# Fitting a Small Binder to a Mixed Strand-and-Helix Surface

The target is a Thioesterase family protein from Fusobacterium, possibly one domain of it. Its site poses a mixed chemical problem. A strand running from Val62 to His70 offers backbone groups for pairing. Around it lie nonpolar and aromatic side chains, among them Ile26, Pro37, Val40, Phe115 and Phe122, fringed by charged Arg92, Lys93, Lys69 and Glu44. A binder must cover grease, pair with a strand and respect charge all at once.

Computed predictions, not laboratory measurements, supply every structure and every outcome below.

Target sequence: MKDGLKEGMKLTHTKIVGSEETAAKIASGTLEVYGTPYLVAFMEKTSLDIVAPFLDENESTVGIAMNMKHLRANKVGDEISCESTLVKIEGRKLTFEVKAMYKDIVIGEGVHERFVIDVNKFLSKLN

Starting binder sequence: MKKEEFEKLLKENYKDLEENGLLAQPMAEFKDEETGLSFEIYLLDKGSLFEAAVAAEKAKKEYLKKFKDKKEIEIEVEVNGKKVVVTVRRLN

The two are predicted to dock like this:
């Protein structure tokens, strides 16, 4: 890894809830609201984007844990944000606190963990 | 995959995760405030946290349809051609 990754680094992303991102698209017969898997993906992307500038050419990160709550529903067209904070660096393990918002309302929050990998070594061990 | 299989895979591939006490933690846990349910999933092979959350959504639908009287149950669902086991717990 390149120098400069530090605990306390933050990033905020915003997005509009898309029509293909509803719970109904995942499980037919359920509500047309923002699906939890897409909130999880948004939290993950926001977290990995903190680290990406510090990765070497052959490095990546993998998500190894997500412990989160989905607190409020959102409709298609709602503008939401996610803030990720890198709160702990333990060798190759990175811990993030994530908070998603709609206006001033917390819609989701949790803890996400990523592990820095050498891409070729990791892939060879899985197959 | 089961908790023990997940822990073994991490240990074999990531010794420093073992040294930090992570092998006993679930890979994914999602809590749905509206239903008061939690979902615990271990999925590490090319599966993703997104696919774990998809499994949780499918398991939630099945739980509410068939198993609302159970405080805890393992539900198997299919995501992208893979069978995923979700532990569903009622929090209240």
């Amino acid at each position: 890894m390149k120098d400069g990754l530090k605990e306390g680094m933050k990033l905020t992303h915003t997005k509009i809830v898309g029509s293909e991102e509803t719970a109904a698209k995942i499980a037919s017969g359920t509500l047309e609201v923002y699906g939890t898997p897409y909130l999880v993906a948004f939290m993950e992307k926001t977290s990995l984007d903190i680290v990406a500038p510090f990765l070497d050419e052959n490095e990546s990160t993998v998500g190894i844990a997500m412990n989160m709550k989905h607190l409020r529903a959102n409709k298609v067209g709602d503008e939401i944000s996610c803030e990720s904070t890198l709160v702990k660096i333990e060798g190759r393990k990175l811990t993030f606190e994530v908070k998603a918002m709609y206006k001033d309302i917390v819609i989701g929050e949790g803890v996400h963990e990523r592990f820095v990998i050498d891409v070729n070594k990791f892939l060879s061990k899985l197959n | 995959m089961k908790k023990e299989e997940f822990e073994k895979l991490l240990k074999e591939n990531y010794k420093d995760l073992e040294e930090n006490g992570l092998l006993a933690q679930p890979m994914a846990e999602f809590k749905d405030e509206e239903t008061g349910l939690s979902f615990e999933i271990y999925l590490l092979d090319k599966g993703s946290l997104f696919e774990a959350a998809v499994a949780a959504e499918k398991a939630k639908k099945e739980y509410l349809k068939k198993f609302k009287d159970k405080k805890e149950i393992e539900i198997e669902v299919e995501v992208n051609g893979k069978k995923v086991v979700v532990t569903v717990r009622r929090l209240n």

The binder meets this site with helix 1, a strand, and helix 2. Each mutant is compared with the parent, the best design so far.

## 1. Asp16→Lys

On the parent's helix 1, Asp16 forms a salt bridge with target Arg92 and packs against Phe115. What happens when its charge is reversed?

Prediction: the mutant is about as likely to bind as the parent, by the model, and the parent stays. Lys16 has no steady target contact, the pose shifts, and binder Leu17 loses Phe115. The salt bridge is probably not essential here.

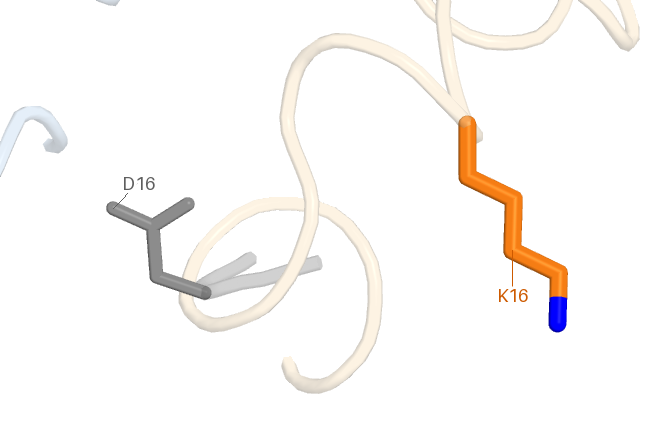
Asp16→Lys, with the old side chain gray and the new one orange; target residues are drawn in blue in these close-ups, but none is close enough to appear here. These views use one predicted model apiece and draw its polar contacts as dashes; the text counts only contacts that most of the models share.

## 2. Pro26→Leu / Ala53→Gly

Pro26, on the binder's strand, only grazes target Ala65. Ala53, on helix 2, packs on Pro37 and Val40. Does enlarging one side chain while trimming the other help?

Prediction: this mutant is more likely to bind, by the model, and becomes the parent with both substitutions. Leu26 now packs on Met66, while Gly53 merely grazes Pro37. The pose shifts, and Gln25 gains a backbone hydrogen bond with Ile64. Leucine's nonpolar side chain plausibly suits Met66, but the two substitutions are not separated.

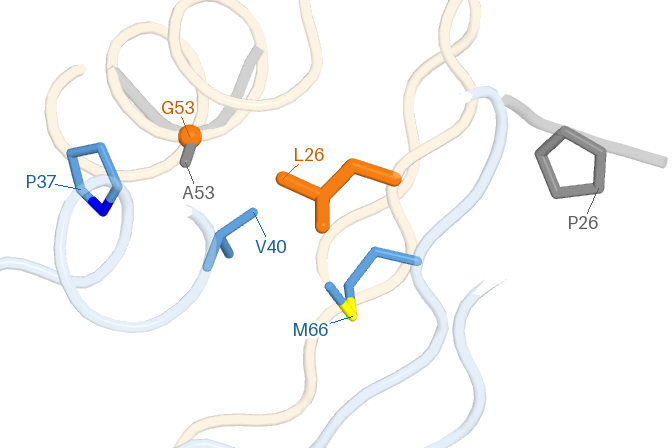
Ala53→Gly and Pro26→Leu, with target Pro37, Val40 and Met66.

## 3. Tyr14→Val / Leu22→Gln / Gly53→Leu

In the parent, Tyr14 on helix 1 has no steady contact, Leu22 in the following loop packs on target Val62, and Gly53 grazes Pro37. Can all three change together?

Prediction: the mutant is far less likely to bind, by the model; the parent stays. The modelled pose is too uncertain for its contacts to be read. Polar Gln22 may suit nonpolar Val62 poorly, but no single substitution can be blamed.

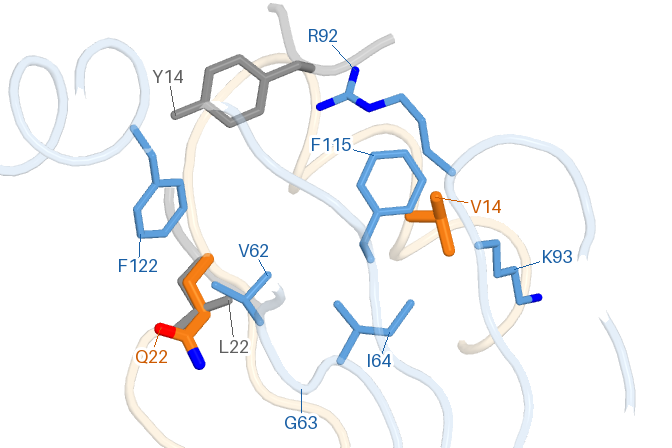
Tyr14→Val and Leu22→Gln, laid onto the earlier design's pose, with target Val62, Gly63, Ile64, Arg92, Lys93, Phe115 and Phe122.

## 4. Leu26→Val / Leu49→Asn

Leu26 packs on target Met66. Leu49, on helix 2, covers Glu44, Gly63, Ala65 and Met66. Is a shorter side chain at one position and a polar one at the other acceptable?

Prediction: by the model, binding is far less likely, so the parent stays. Val26 scarcely reaches Met66. Asn49 hydrogen-bonds to Glu44 but leaves Gly63, Ala65 and Met66. Lost nonpolar cover is a likely cause, though the share of each substitution is unknown.

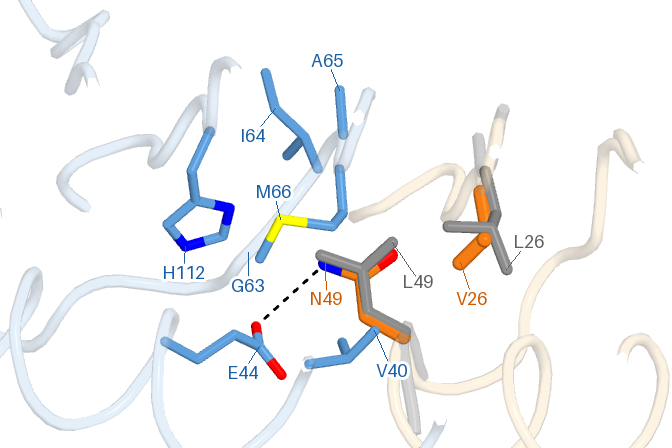
Leu49→Asn and Leu26→Val, with target Val40, Glu44, Gly63, Ile64, Ala65, Met66 and His112.

## 5. Leu23→Val / Phe30→Ile / Lys61→Tyr

Leu23 grazes target Ile64, and Phe30 packs on Thr36 and His70; both sit on the binder's strand. On helix 2, the Lys61 side chain hydrogen-bonds to the backbone of Ser28 and packs on Thr30. What does this triple change do?

Prediction: the mutant is more likely to bind, by the model, and all three substitutions enter the new parent. Val23 still grazes Ile64, Ile30 keeps Thr36 but not His70, and Tyr61 packs on Ala27 and Thr30. Tyrosine's ring may suit this edge, but the gain belongs to the set.

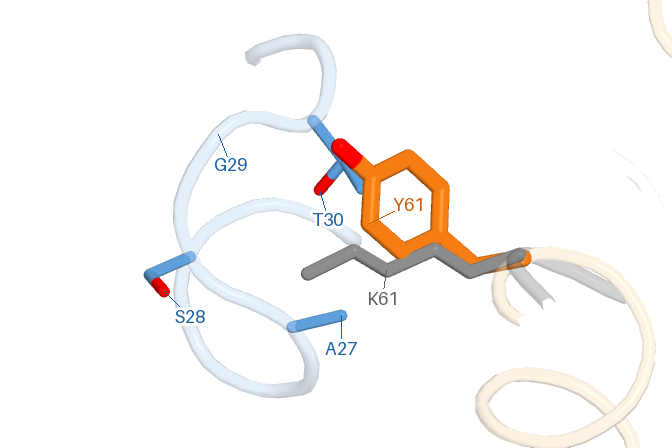
Lys61→Tyr, with target Ala27, Ser28, Gly29 and Thr30.

## 6. Gly53→Ser

Gly53 lies on helix 2 and only grazes target Pro37. Does a small polar side chain improve matters?

Prediction: the mutant is roughly as likely to bind, by the model, and the parent keeps glycine. Ser53 packs on Pro37 and Val40, and Val54 regains Ile26. Meanwhile Leu17 and Leu22 leave Ile64, and Glu57 loses its hydrogen bond to the backbone of Thr36. Gains and losses may simply offset each other.

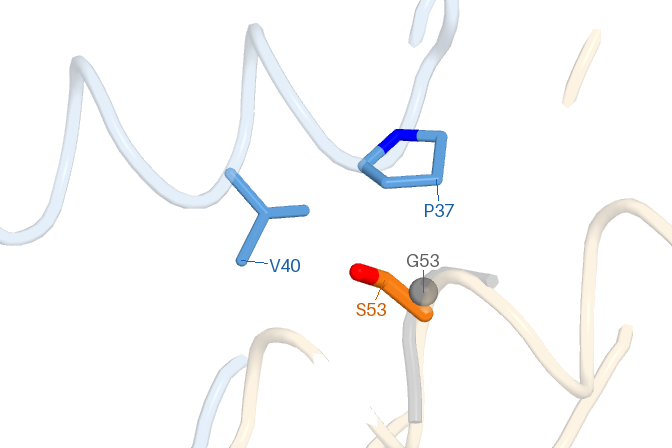
Gly53→Ser, with target Pro37 and Val40.

## 7. Ala24→Met / Gln25→Leu / Gly53→Phe

Ala24 grazes target Ile64. Its strand neighbor Gln25 makes backbone hydrogen bonds with Ile64 and Met66 and packs on Ala65. Gly53 still only grazes Pro37. Does more nonpolar bulk at all three help?

Prediction: binding becomes far less likely, by the model; the parent stays. Met24 packs on Ile64, and Leu25 keeps its backbone bonds but loses Ala65. Phe53 reaches Thr36, Pro37, Val40, Met66 and Met68, yet Leu26 loses Met66. The large ring may crowd its neighbors, though the three changes are not separated.

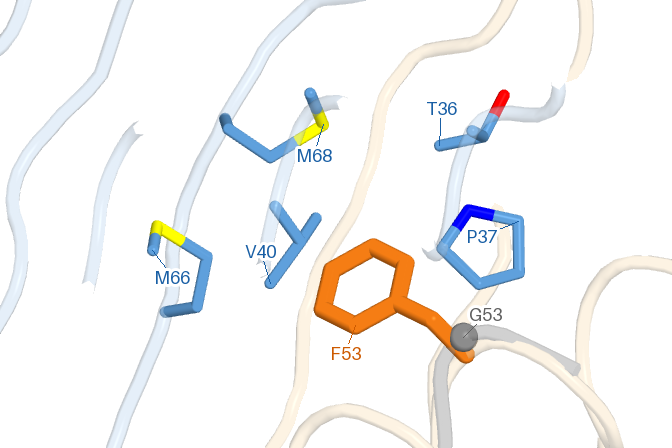
Gly53→Phe, with target Thr36, Pro37, Val40, Met66 and Met68.

## 8. Ala24→Met / Glu29→Phe / Tyr61→His

Ala24 grazes target Ile64, Glu29 pairs through its backbone with Met68 and His70 while packing on Lys69, and Tyr61 packs on Ala27 and Thr30. Can they be replaced together?

Prediction: the mutant is less likely to bind, by the model, and the parent stays. The pose shifts: Met24 lacks steady contact, Phe29 pairs with Met66 and Met68 and packs on Asn67, and His61 keeps both old contacts. Elsewhere, Glu18 loses its salt bridge with Arg92. Nonpolar Phe29 may match polar Asn67 poorly, but the cause is not isolated.

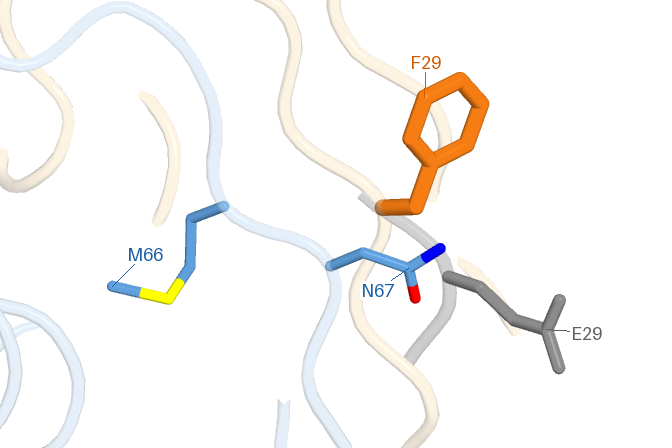
Glu29→Phe, with the old binder laid onto the new pose and target Met66 and Asn67 shown.

## 9. Ala28→Arg / Glu33→Asp

Strand residue Ala28 grazes target Met68. Glu33, in the next loop, packs on Arg72 and Ala73, and its side chain hydrogen-bonds to the backbone of Ala73. What do a long cation and a shorter acid do?

Prediction: there is little change in how likely binding is, by the model, so the parent stays. Arg28 hydrogen-bonds to Asn67 and packs on it, but also lies near Lys69. Asp33 keeps Ala73 and loses Arg72. Repulsion between like charges may offset the new hydrogen bond.

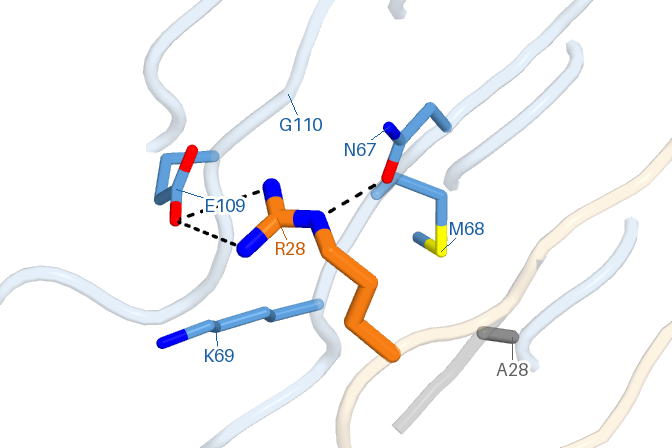
Ala28→Arg, with the old binder laid onto the new pose and target Asn67, Met68, Lys69, Glu109 and Gly110 shown.

## 10. Ala24→Leu / Phe50→Tyr

Ala24 again grazes target Ile64, while Phe50 on helix 2 packs on Pro37 and Tyr38. Is a larger residue at 24, with a hydroxyl added at 50, an improvement?

Prediction: the mutant is less likely to bind, by the model; the parent stays. Leu24 only grazes Gly63 and Ile64, and Tyr50 keeps both of its partners. Leu49, however, loses Gly63 and Ala65, which may contribute. Neither substitution can be singled out.

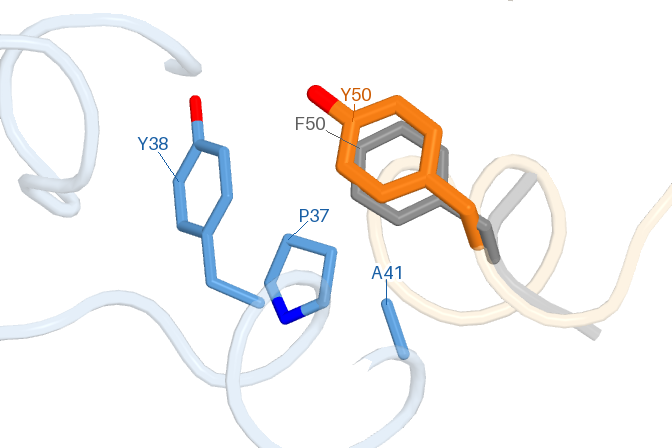
Phe50→Tyr, with target Pro37, Tyr38 and Ala41.

## 11. Ala28→Met

Ala28 grazes target Met68. Does a longer nonpolar side chain, tested alone, use this space better?

Prediction: no; the mutant is less likely to bind, by the model, and the parent stays. Met28 does pack on Thr36 and Met68, while Lys31 loses Leu71. These contacts do not clearly explain the decline.

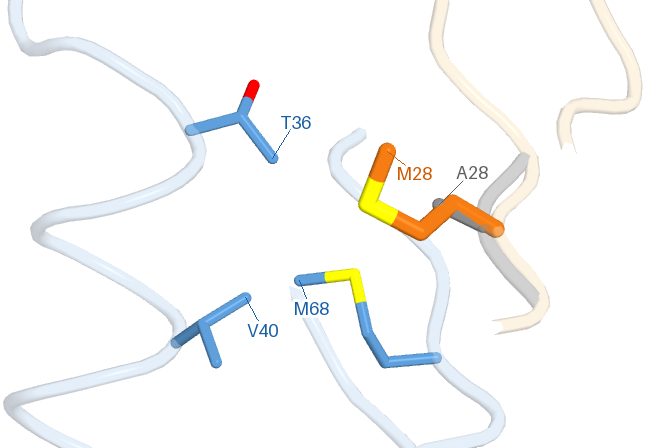
Ala28→Met, with target Thr36, Val40 and Met68.

## 12. Ile30→Gln / Phe50→Ile / Tyr61→Gln

Ile30 packs on target Thr36, Phe50 on Pro37 and Tyr38, and Tyr61 on Ala27 and Thr30. Can the binder give up this much nonpolar and aromatic character?

Prediction: binding is far less likely, by the model, and the parent stays. Gln30 hydrogen-bonds to Thr36, Ile50 trades Tyr38 for Ala41, and Gln61 keeps its contacts. Glu33 also loses Arg72 and its bond to Ala73. Reduced nonpolar and aromatic surface may matter, but the three effects remain tangled.

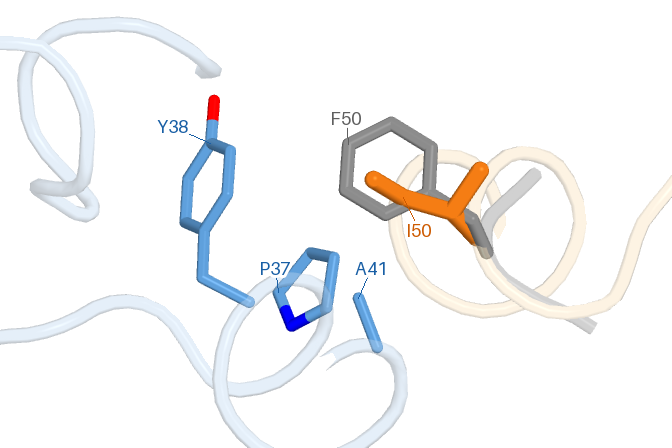
Phe50→Ile, with target Pro37, Tyr38 and Ala41.

## 13. Glu7→Asn / Glu57→Gln

Glu7 on helix 1 has no steady contact. Glu57 on helix 2 packs on target Ile26 and Pro37, and its side chain hydrogen-bonds to both the backbone and side chain of Thr36. Are these negative charges needed?

Prediction: the mutant is about equally likely to bind, by the model, and the parent stays. Asn7 remains without contact. Gln57 keeps its packing and the bond to Thr36's backbone. Glutamine is similar in size and still polar, which may be why losing the charge costs little.

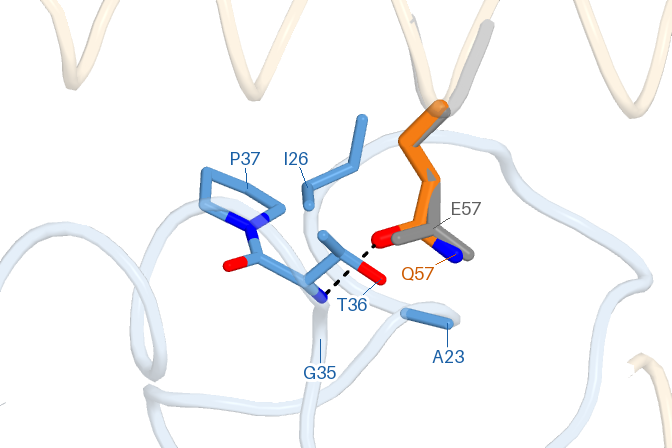
Glu57→Gln, with target Ala23, Ile26, Gly35, Thr36 and Pro37.

## 14. Tyr61→Glu

Tyr61 packs on target Ala27 and Thr30. Does this end of helix 2 require an aromatic ring?

Prediction: apparently not; the mutant is about as likely to bind, by the model, though the parent keeps tyrosine. Glu61 packs on the same two residues, while Leu22 loses Val62 and Lys31 loses Leu71. The position probably tolerates polarity.

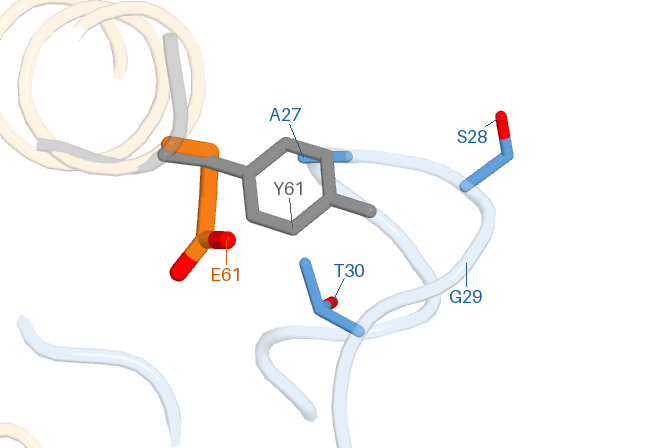
Tyr61→Glu, with target Ala27, Ser28, Gly29 and Thr30.

## 15. Tyr14→His / Glu29→Arg

Tyr14 now packs on target Ile64 and Phe115. Glu29 pairs through its backbone with Met68 and His70 and packs on Lys69. What if the ring shrinks and the acid becomes a base?

Prediction: the mutant is neither clearly more nor less likely to bind, by the model; the parent stays. His14 keeps only Phe115. Arg29 retains its backbone bonds and packing despite the like charge of Lys69. The preserved strand pairing may matter more than the charge.

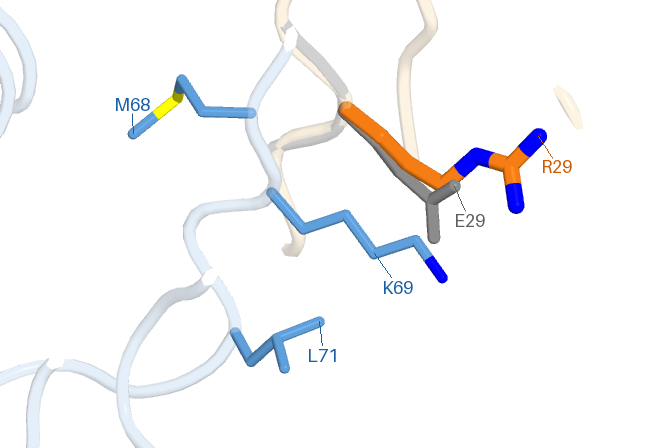
Glu29→Arg, with target Met68, Lys69 and Leu71.

## 16. Gln25→Tyr

Gln25 forms backbone hydrogen bonds with target Ile64 and Met66, and its side chain packs on Ala65. Can an aromatic side chain do this job better?

Prediction: the mutant is more likely to bind, by the model, and Tyr25 is carried forward. It keeps the same contacts, and Asn13 gains a hydrogen bond to Glu113. Tyrosine may offer Ala65 more nonpolar surface, although the contacts do not fully explain the gain.

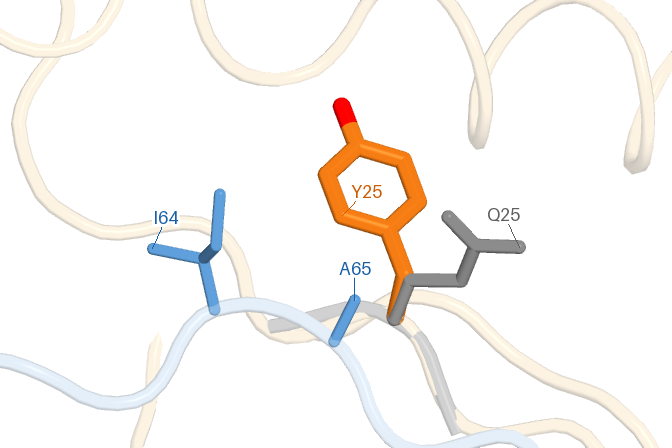
Gln25→Tyr, with target Ile64 and Ala65.

## The resulting design

This last mutant is the best overall, and by the model far more likely to bind than the starting design. It carries Leu23→Val, Gln25→Tyr, Pro26→Leu, Phe30→Ile, Ala53→Gly and Lys61→Tyr.

Final binder sequence: MKKEEFEKLLKENYKDLEENGLVAYLMAEIKDEETGLSFEIYLLDKGSLFEAGVAAEKAKYEYLKKFKDKKEIEIEVEVNGKKVVVTVRRLN

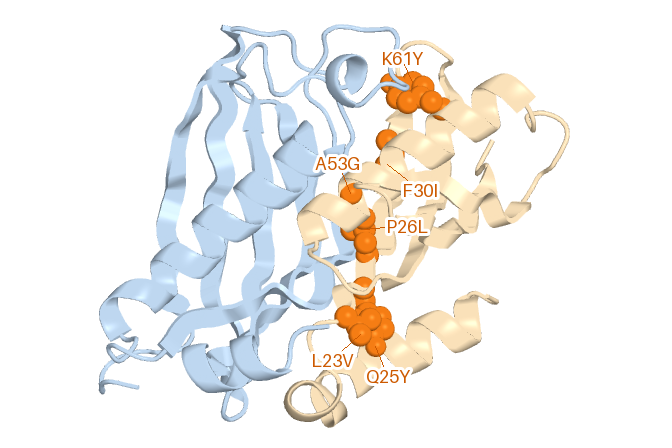
The whole final complex, target pale blue and binder pale orange, with side chains that differ from the start as orange spheres.

## What this target wants from a binder

The predictions favor a binder strand that pairs with target residues Ile64 to His70 through its backbone. Tyr25 has the clearest support, since it was tested alone. Leu26 and Leu49 supply nonpolar cover around Met66, and Phe50 does so at Pro37 and Tyr38; replacements at all three fare worse, but only in combinations. Ile30 beside Thr36 carries the same doubt.

Position 53 favors something small: glycine and serine are predicted to perform alike, while leucine and phenylalanine appear only in mutants that fare far worse. Extra nonpolar length is best avoided at position 28, where methionine alone lowers the prediction, and perhaps at 24, where larger residues were tested only alongside other changes.

Charge looks more negotiable. Lys16, Gln57, Glu61 and Arg29 all leave the prediction about unchanged, the last two despite losing a ring or facing Lys69. The model therefore favors spending effort first on well-fitted nonpolar contacts and intact strand pairing, and only then on polar detail at the rim.